Shaping an antibody Fv against ribosomal protein uL23

The surface that this antibody Fv covers on large ribosomal subunit protein uL23 includes a largely hydrophobic patch of helices and strands, a short neighboring loop, and a C-terminal tail that mixes charged and nonpolar residues. All structures and binding outcomes here come from computational prediction, not measurement.

Target sequence: MNLYDVIKKPVITEKSMIALEAGKYTFEVDTRAHKLLIKQAVEAAFDGVKVASVNTVNVKPKAKRVGRYTGFTSKTKKAIITLTADSKAIELFAAEAE

Starting design: VH: EVQLQQSGPELVKPGASVKMSCKASGYTFTRIYIHWVKQKPGQGLEWIGYIYLKDGNTKYNEKFKGKATLTSDKSSSTAYMELSSLTSEDSAVYYCARNAPFEYWGQGTLVTVSA VL: DIVMTQSPATLSVTPGDRVSLSCRASQSVFFLLHWYRQKSHESPRLLIKYADELASGIPSRFSGSGSGSDFTLSINSVEPEDVGVYYCQNSFRSSATFGSGTKLEIK

The predicted pose of the binder on its target:
């Protein structure tokens, strides 16, 4: 797996915004990515960032209906990133919001 | 609400230096990046560099090393940019912006270098 | 530094047209690619963040796509108010380099 394919996008929800106030960053990641690979990708994508720990959560597919069509949401994986004390913040537009 | 207030326009002579400011308000910002962007009249946006307010660390676009110097005063949430050895090529509007993607931009500081 | 290449340089359109603007990075930037529009005498305005996420208050006729090094901004029905210069910008490793811009004009 290419290192640049590991991180897909930031996850911005009420829960992840609360975690951000505690210095924890949430990203959607490739479902095949392990914690060490996620750490490497985060440190590659963001200058001066040092990862202390990675927690992963597998998000189960859920049934959904769009008009007359029925299907499932994609299986996704989230990573919750905790930084070391000497790390720079991950640069997100809402990282230091109220 | 987050606001970035920049210092006023500057009319300066070639060879001089100018220092401008960008004050962040609406939230105490120690773990944020303040970026600086140049735009000459009728031209595109050029990234100059950033300063990370918590520790004063900087990163520069190679093109602007030796031209721009970024500093900050963490206690006042203010970032500064000094431009040295001014020439007519430095006549531009200079914007500050916080964390990319840039939702919050300063109003710009116009620098005019005139003989 | 990462070079951002935008095409075309100028795009002349009729209101109601669908248009696509291209942005290519000299290396992969993950999804750390953002789009701005700048109208005359104004600061740039964020349109699309993280390749495909619509910024707050931006009309749904704007959309973004792409990943890695190849990105597209689409306007599905251009309105006269969309005149301006469109810039892509990456934030990979906290750099903030911009493309040269695409000027959108009404003919």
């Amino acid at each position: 797996m290419n290192l640049y394919d590991v991180i897909k996008k930031p996850v911005i929800t009420e829960k992840s915004m609360i975690a951000l106030e505690a210095g924890k960053y949430t990203f959607e990641v490739d479902t095949r990515a392990h914690k060490l690979l996620i750490k490497q990708a985060v440190e590659a994508a963001f200058d001066g960032v040092k990862v202390a720990s990675v927690n992963t959560v597998n998000v189960k597919p859920k049934a959904k209906r769009v008009g007359r069509y029925t299907g499932f949401t994609s299986k996704t994986k989230k990573a919750i990133i905790t930084l070391t004390a000497d790390s720079k913040a991950i640069e997100l537009f809402a990282a230091e919001a109220e | 609400e987050v606001q970035l207030q920049q210092s006023g326009p500057e009319l300066v002579k070639p060879g001089a230096s100018v220092k401008m400011s960008c004050k962040a308000s609406g939230y105490t910002f120690t773990r944020i990046y303040i970026h600086w962007v140049k735009q000459k009249p009728g031209q595109g946006l050029e990234w100059i560099g950033y300063i990370y307010l918590k520790d004063g660390n900087t990163k520069y676009n190679e093109k602007f090393k030796g031209k721009a110097t970024l500093t900050s005063d963490k206690s006042s949430s203010t970032a500064y940019m000094e431009l040295s050895s001014l020439t007519s090529e430095d006549s531009a509007v200079y914007y500050c912006a916080r964390n990319a993607p840039f939702e919050y931009w300063g109003q710009g500081t116009l620098v005019t270098v005139s003989a | 530094d990462i070079v951002m290449t935008q095409s075309p340089a100028t795009l002349s359109v009729t209101p109601g047209d669908r248009v696509s603007l291209s942005c290519r990075a000299s290396q992969s930037v993950f999804f750390l690619l953002h789009w701005y529009r700048q109208k005359s005498h104004e600061s740039p305005r964020l349109l699309i963040k993280y390749a495909d996420e619509l910024a707050s208050g931006i009309p749904s006729r704007f959309s973004g796509s792409g990943s890695g090094s190849d990105f597209t901004l689409s306007i599905n029905s251009v309105e006269p108010e969309d005149v301006g210069v469109y810039y892509c910008q990456n934030s990979f490793r906290s750099s903030a380099t911009f493309g040269s811009g695409t000027k959108l004009e009404i003919k």

Numbering is sequential along each chain. Binder residues are marked VH or VL, and unmarked residues belong to the target. Each trial mutates the template, the best design so far.

Trial 1 combines VH R31F, Y33I, D55E and R98S, and predicted binding is reduced. VH Tyr33 lies against Lys88 and Glu91 and hydrogen-bonds to the Ala89 backbone, whereas isoleucine keeps only the Glu91 contact. VH Ser98 loses arginine's bond to the Phe93 backbone. These losses along the tail probably outweigh the new packing of VH Phe31 against Ala89.

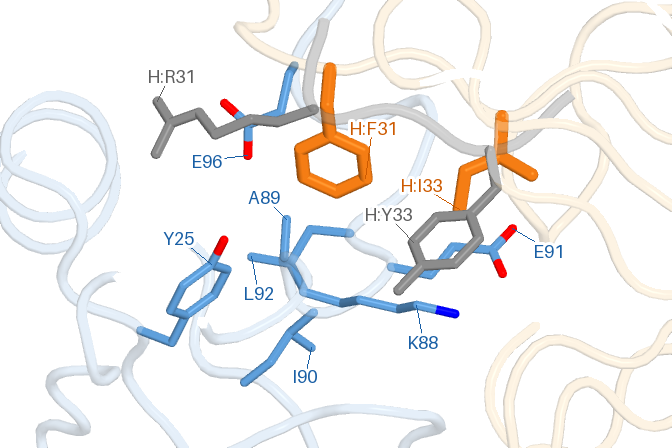
VH R31F and Y33I near Lys88, Ala89 and Glu91, with old side chains gray, new ones orange and target residues blue. Dashes in these pictures mark polar contacts in a single prediction; the description keeps to bonds found in a majority of the models.

In trial 2, VH Y27T, Y33T and Y52F with VL S94F are computed to be strongly unfavorable. The variant cannot be placed reliably, so its contacts are unknown. A plausible cause is the removal of hydrogen bonds from VH Tyr33 and VH Tyr52 to the Ala89 backbone, and from VL Ser94 to Glu91.

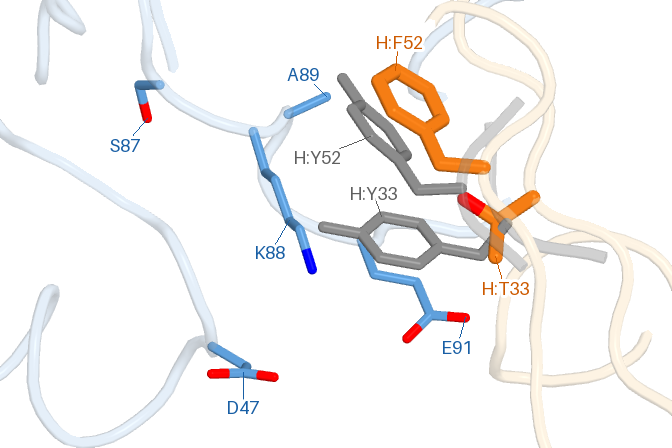
VH Y33T and Y52F, laid onto the template's pose, near Lys88, Ala89 and Glu91.

Trial 3 makes VH Y33R and P101G with VL F30H and Y50F, reducing predicted binding. VH Arg33 gains a salt bridge to Glu91, and VL His30 bonds to the backbones of Tyr4 and Ile7. However, VL position 30 gives up Leu3 and Ala45, and neither VH Gly101 nor VL Phe50 retains contact with Phe93. The added polar bonds apparently do not repay the lost hydrophobic packing.

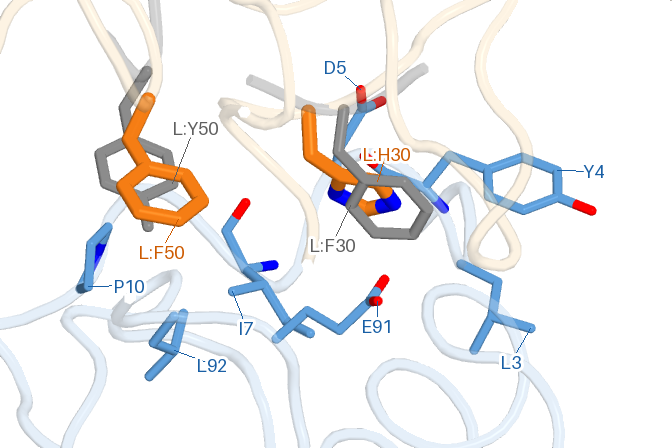
VL F30H and Y50F near Tyr4, Ile7, Pro10 and Leu92.

Trial 4, VH N57D alone, is computed to be favorable. The asparagine already rests against Lys88. Aspartate, nearly identical in shape, preserves that fit and adds a salt bridge, the likely source of the gain. The mutation enters the template.

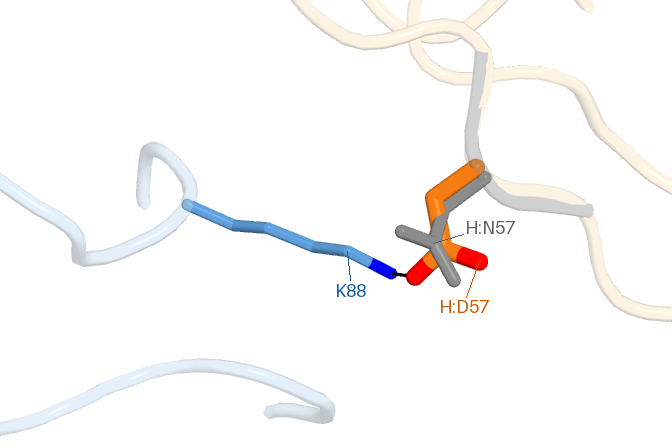
VH N57D beside Lys88.

With VH Y50N, R98I, N99K and A100L in trial 5, predicted binding is greatly reduced. VH Tyr50's hydrogen bonds to Asp47 and Lys88 disappear, as does VH Arg98's bond to the tail backbone, at Ala95 in this template. VH Lys99 shifts from Glu91 to Phe93 and Ala94, while VH Leu100 keeps the backbone bond to Glu91. A disrupted polar network may be responsible, but no mutation can be singled out.

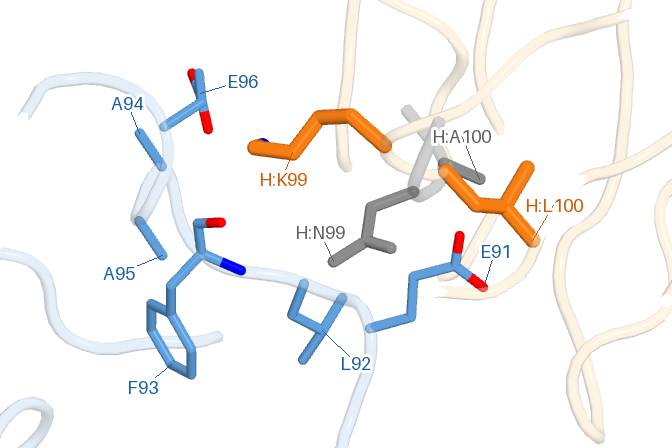
VH N99K and A100L beside the tail from Glu91 to Glu96.

Trial 6 introduces VL F92V, which is computed to be unfavorable. The phenylalanine ring spans Tyr4 and Ala45, while valine only grazes Ala45. Both side chains are hydrophobic, so reach seems to be what matters.

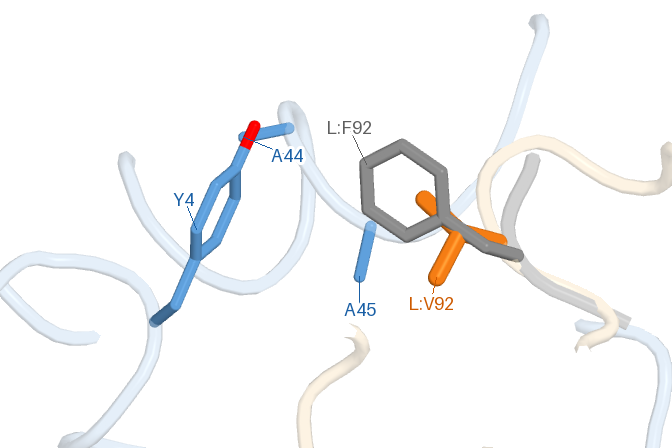
VL F92V near Tyr4, Ala44 and Ala45.

Trial 7 pairs VH Y33W with VL S94N, and predicted binding is improved. VH Trp33 trades tyrosine's Lys88 contact and Ala89 hydrogen bond for packing along Ala89, Ile90 and Glu91, a stretch that may suit its broader ring. VL position 94 switches its hydrogen bond from Glu91 to the Asp47 backbone. The binder also shifts, bringing VH Phe29 onto Ala94 and VH Arg31 onto Leu20. The mutations' effects cannot be separated, and both are carried forward.

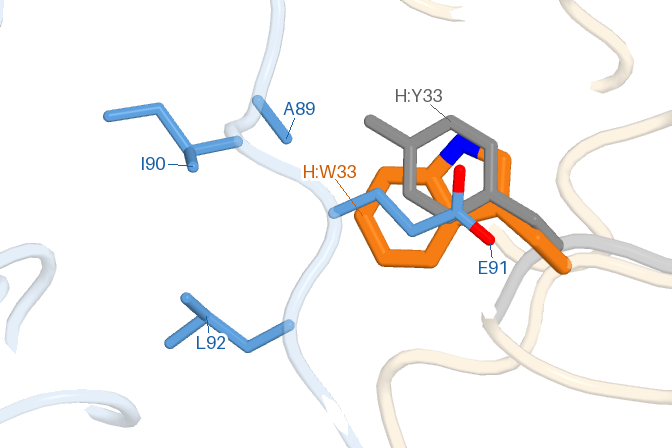
VH Y33W near Ala89, Ile90 and Glu91, with the old binder laid onto the new pose.

Trial 8, VH F29I, leaves predicted binding essentially unchanged. Either side chain rests against Ala94, suggesting that this contact does not need a ring. The template keeps phenylalanine.

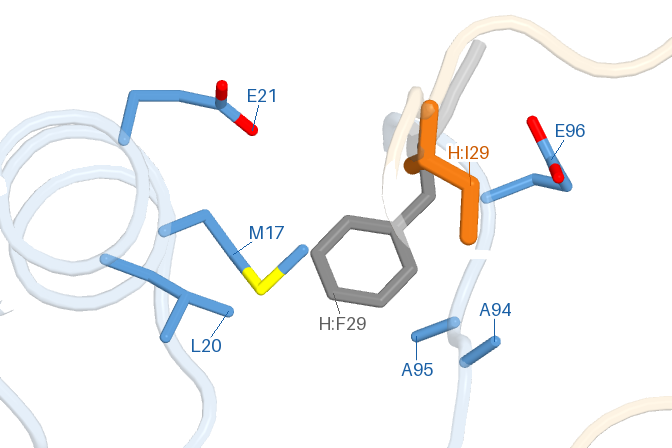
VH F29I near Met17, Leu20 and Ala94.

In trial 9, VH D57K, N99E and P101I with VL R93P are computed to be strongly unfavorable. No dependable model of the complex emerges, but the template suggests reasons. VH Lys57 would put a positive charge beside Lys88 in place of a salt bridge. VL Arg93 pairs with Asp47 and bonds to the backbone from Glu43 to Ala45, whereas proline has neither a charge nor a backbone NH.

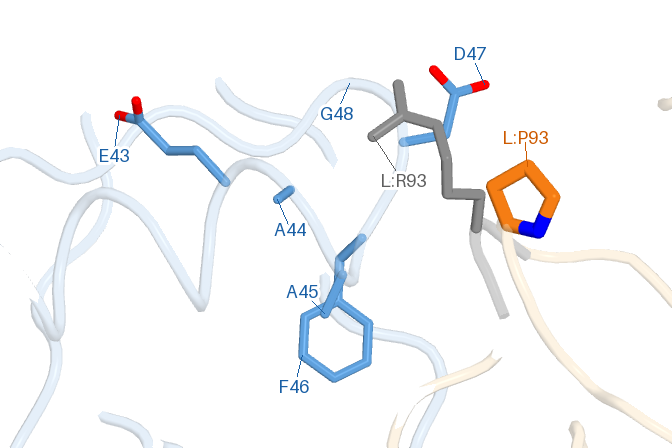
VL R93P near Glu43, Ala44, Ala45 and Asp47.

Trial 10 combines VH L53F, K54G and D55N with VL R93K and is computed to be roughly neutral. The VH positions make no lasting target contact before or after. VL Lys93 retains only the backbone-to-backbone bond with Ala45, which hints that the main chain matters more here than arginine's side chain. The template stays as it is.

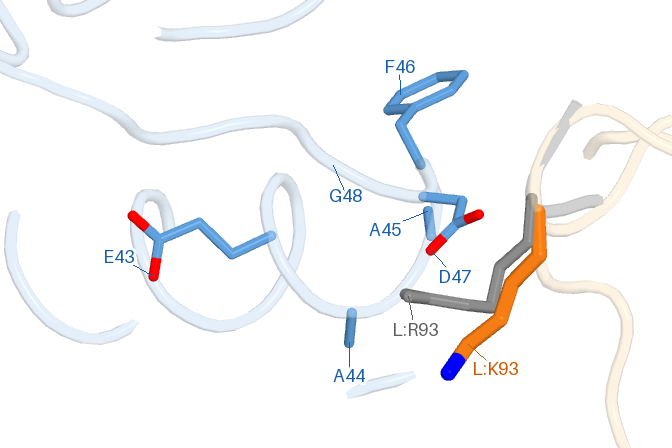
VL R93K near Glu43, Ala44, Ala45 and Asp47.

Trial 11 makes VH Y50N and T58I with VL S91N and A96P, improving predicted binding. None of these positions steadily engages the target in the template, and afterward VH Asn50 merely brushes Glu91. Elsewhere VL Phe92 gains packing against Ala44, but the contacts do not really explain the result. All four mutations join the template, including VH Y50N, which appears in a different setting in trial 5.

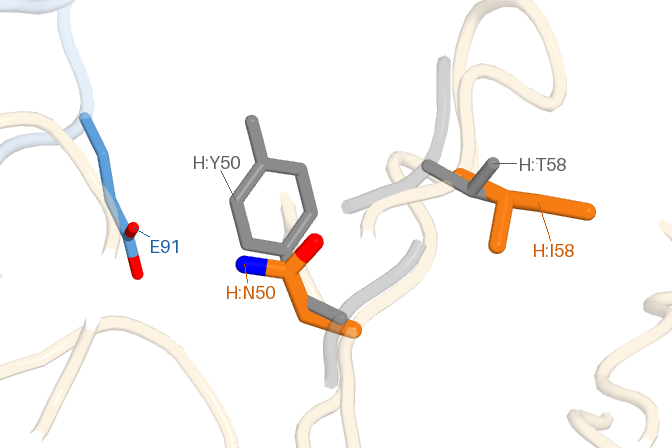
VH Y50N and T58I, shown with Glu91.

For VL F30Y and Y50H in trial 12, predicted binding is sharply reduced. VL Phe30 nestles among Leu3, Tyr4, Ala41, Ala44 and Ala45. Tyrosine keeps only Tyr4 and Ala45, perhaps because its hydroxyl fits poorly in so nonpolar a site. VL His50 holds Pro10 but loses Lys9 and Phe93, and VH contacts with Glu96 also vanish.

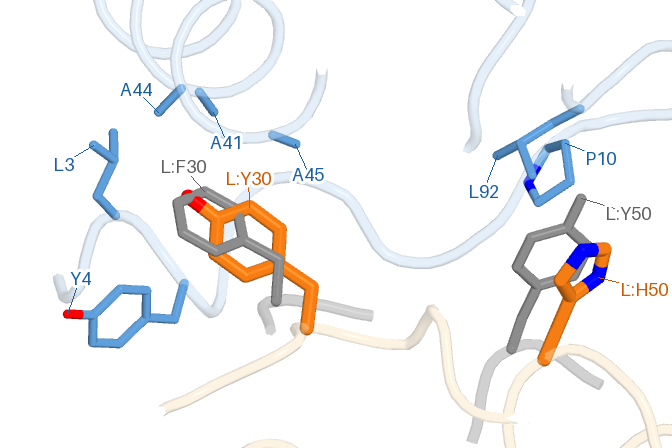
VL F30Y and Y50H near Leu3, Tyr4, Pro10 and Ala45.

Trial 13, VH W33I with VL F30L, is computed to be strongly unfavorable. The variant's position on the target is uncertain. Smaller, branched side chains presumably cannot replace the flat rings that cover Ala89 to Glu91 and the helical patch around Tyr4 and Ala45.

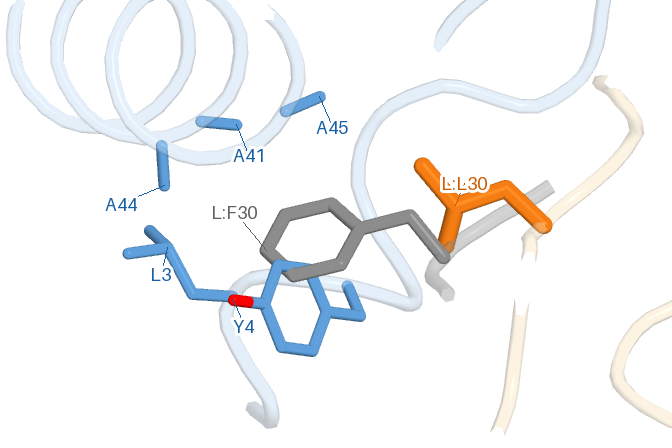
VL F30L near Leu3, Tyr4, Ala41, Ala44 and Ala45.

Trial 14 joins VH T28L and Y52R to VL F31M and F92W, and predicted binding is greatly reduced. Without a trustworthy pose, only the old contacts offer clues. VL Phe31 fills a site formed by Ile7 through Pro10, Phe27 and Phe46, which flexible methionine may fill less well. VH Leu28 cannot make threonine's side-chain bond to Glu96, and the other mutations may disturb packing at Ala89, Ala44 and Ala45.

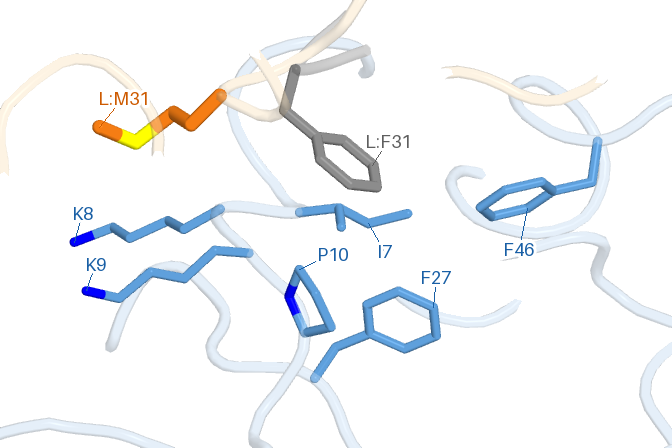
VL F31M near Ile7, Pro10, Phe27 and Phe46.

In trial 15, VH Y27F, I32L and N99Y with VL F31Y are computed to be highly unfavorable. VL Tyr31 retains only Lys8 from phenylalanine's site, suggesting that a hydroxyl is hard to bury there. VH Tyr99 also loses asparagine's bond to the Leu92 backbone, and the VH contacts with Glu96 disappear, so the cause may be shared.

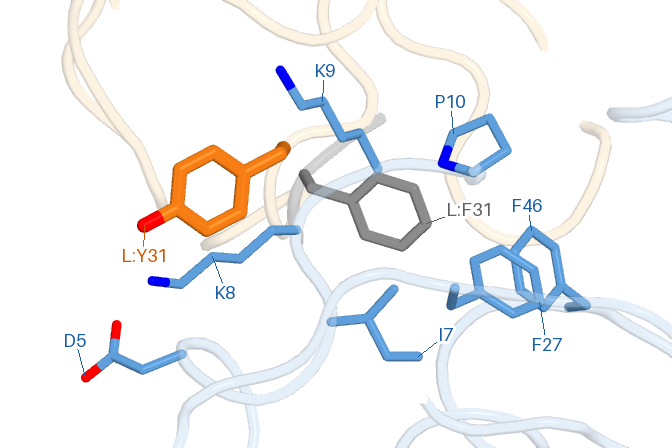
VL F31Y near Lys8, Pro10, Phe27 and Phe46.

Trial 16 makes only VH H35D, and predicted binding is greatly reduced. Histidine hydrogen-bonds to Glu91, whereas aspartate sets a negative charge beside that carboxylate. Repulsion is the likely cause. VH Asn50 picks up a bond to Glu91, but VH Val2 and VH Thr28 let go of Glu96.

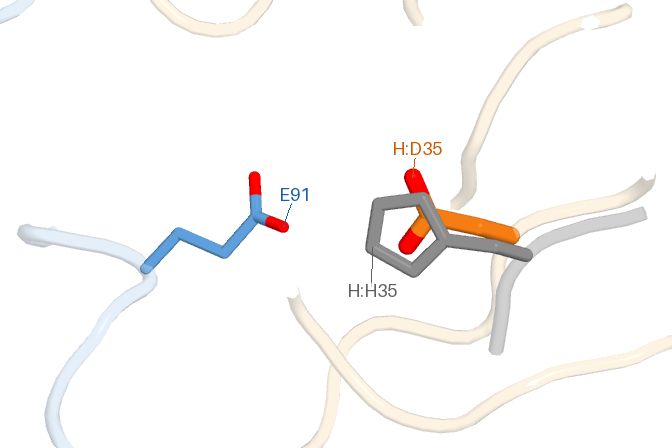
VH H35D beside Glu91.

The best design is the template from trial 11, carrying VH Y33W, Y50N, N57D and T58I and VL S91N, S94N and A96P. Its interface is modelled with confidence, and predicted binding is greatly improved over the start.

Final design: VH: EVQLQQSGPELVKPGASVKMSCKASGYTFTRIWIHWVKQKPGQGLEWIGNIYLKDGDIKYNEKFKGKATLTSDKSSSTAYMELSSLTSEDSAVYYCARNAPFEYWGQGTLVTVSA VL: DIVMTQSPATLSVTPGDRVSLSCRASQSVFFLLHWYRQKSHESPRLLIKYADELASGIPSRFSGSGSGSDFTLSINSVEPEDVGVYYCQNNFRNSPTFGSGTKLEIK

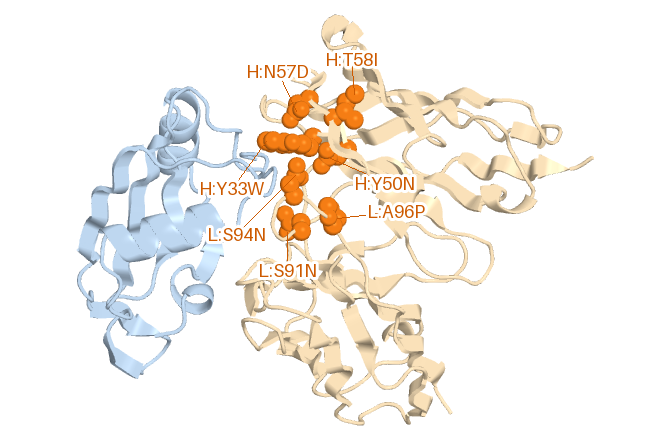
The final complex, with the target pale blue, the binder pale orange and side chains that differ from the start as orange spheres.

On the hydrophobic patch of uL23, the predictions favor aromatic rings: VL Phe30 and VL Phe92 against the helices, VL Phe31 beside Phe27 and Phe46, and VL Tyr50 across Pro10 and Phe93. Along the tail they favor a broad ring at VH 33, a hydrogen-bond partner for Glu91 at VH 35, and an acid facing Lys88 at VH 57. The evidence is most direct for VH 35, VH 57 and VL 92, each mutated alone. Isoleucine at VH 29 and lysine at VL 93 appear tolerated.

The predictions disfavor an acid at VH 35 and a short side chain at VL 92. Less certainly, since these mutations come in groups, they also argue against shrinking VH 33, replacing VL Phe30 or VL Phe31 even with tyrosine, placing a positive charge opposite Lys88, and putting proline at VL 93.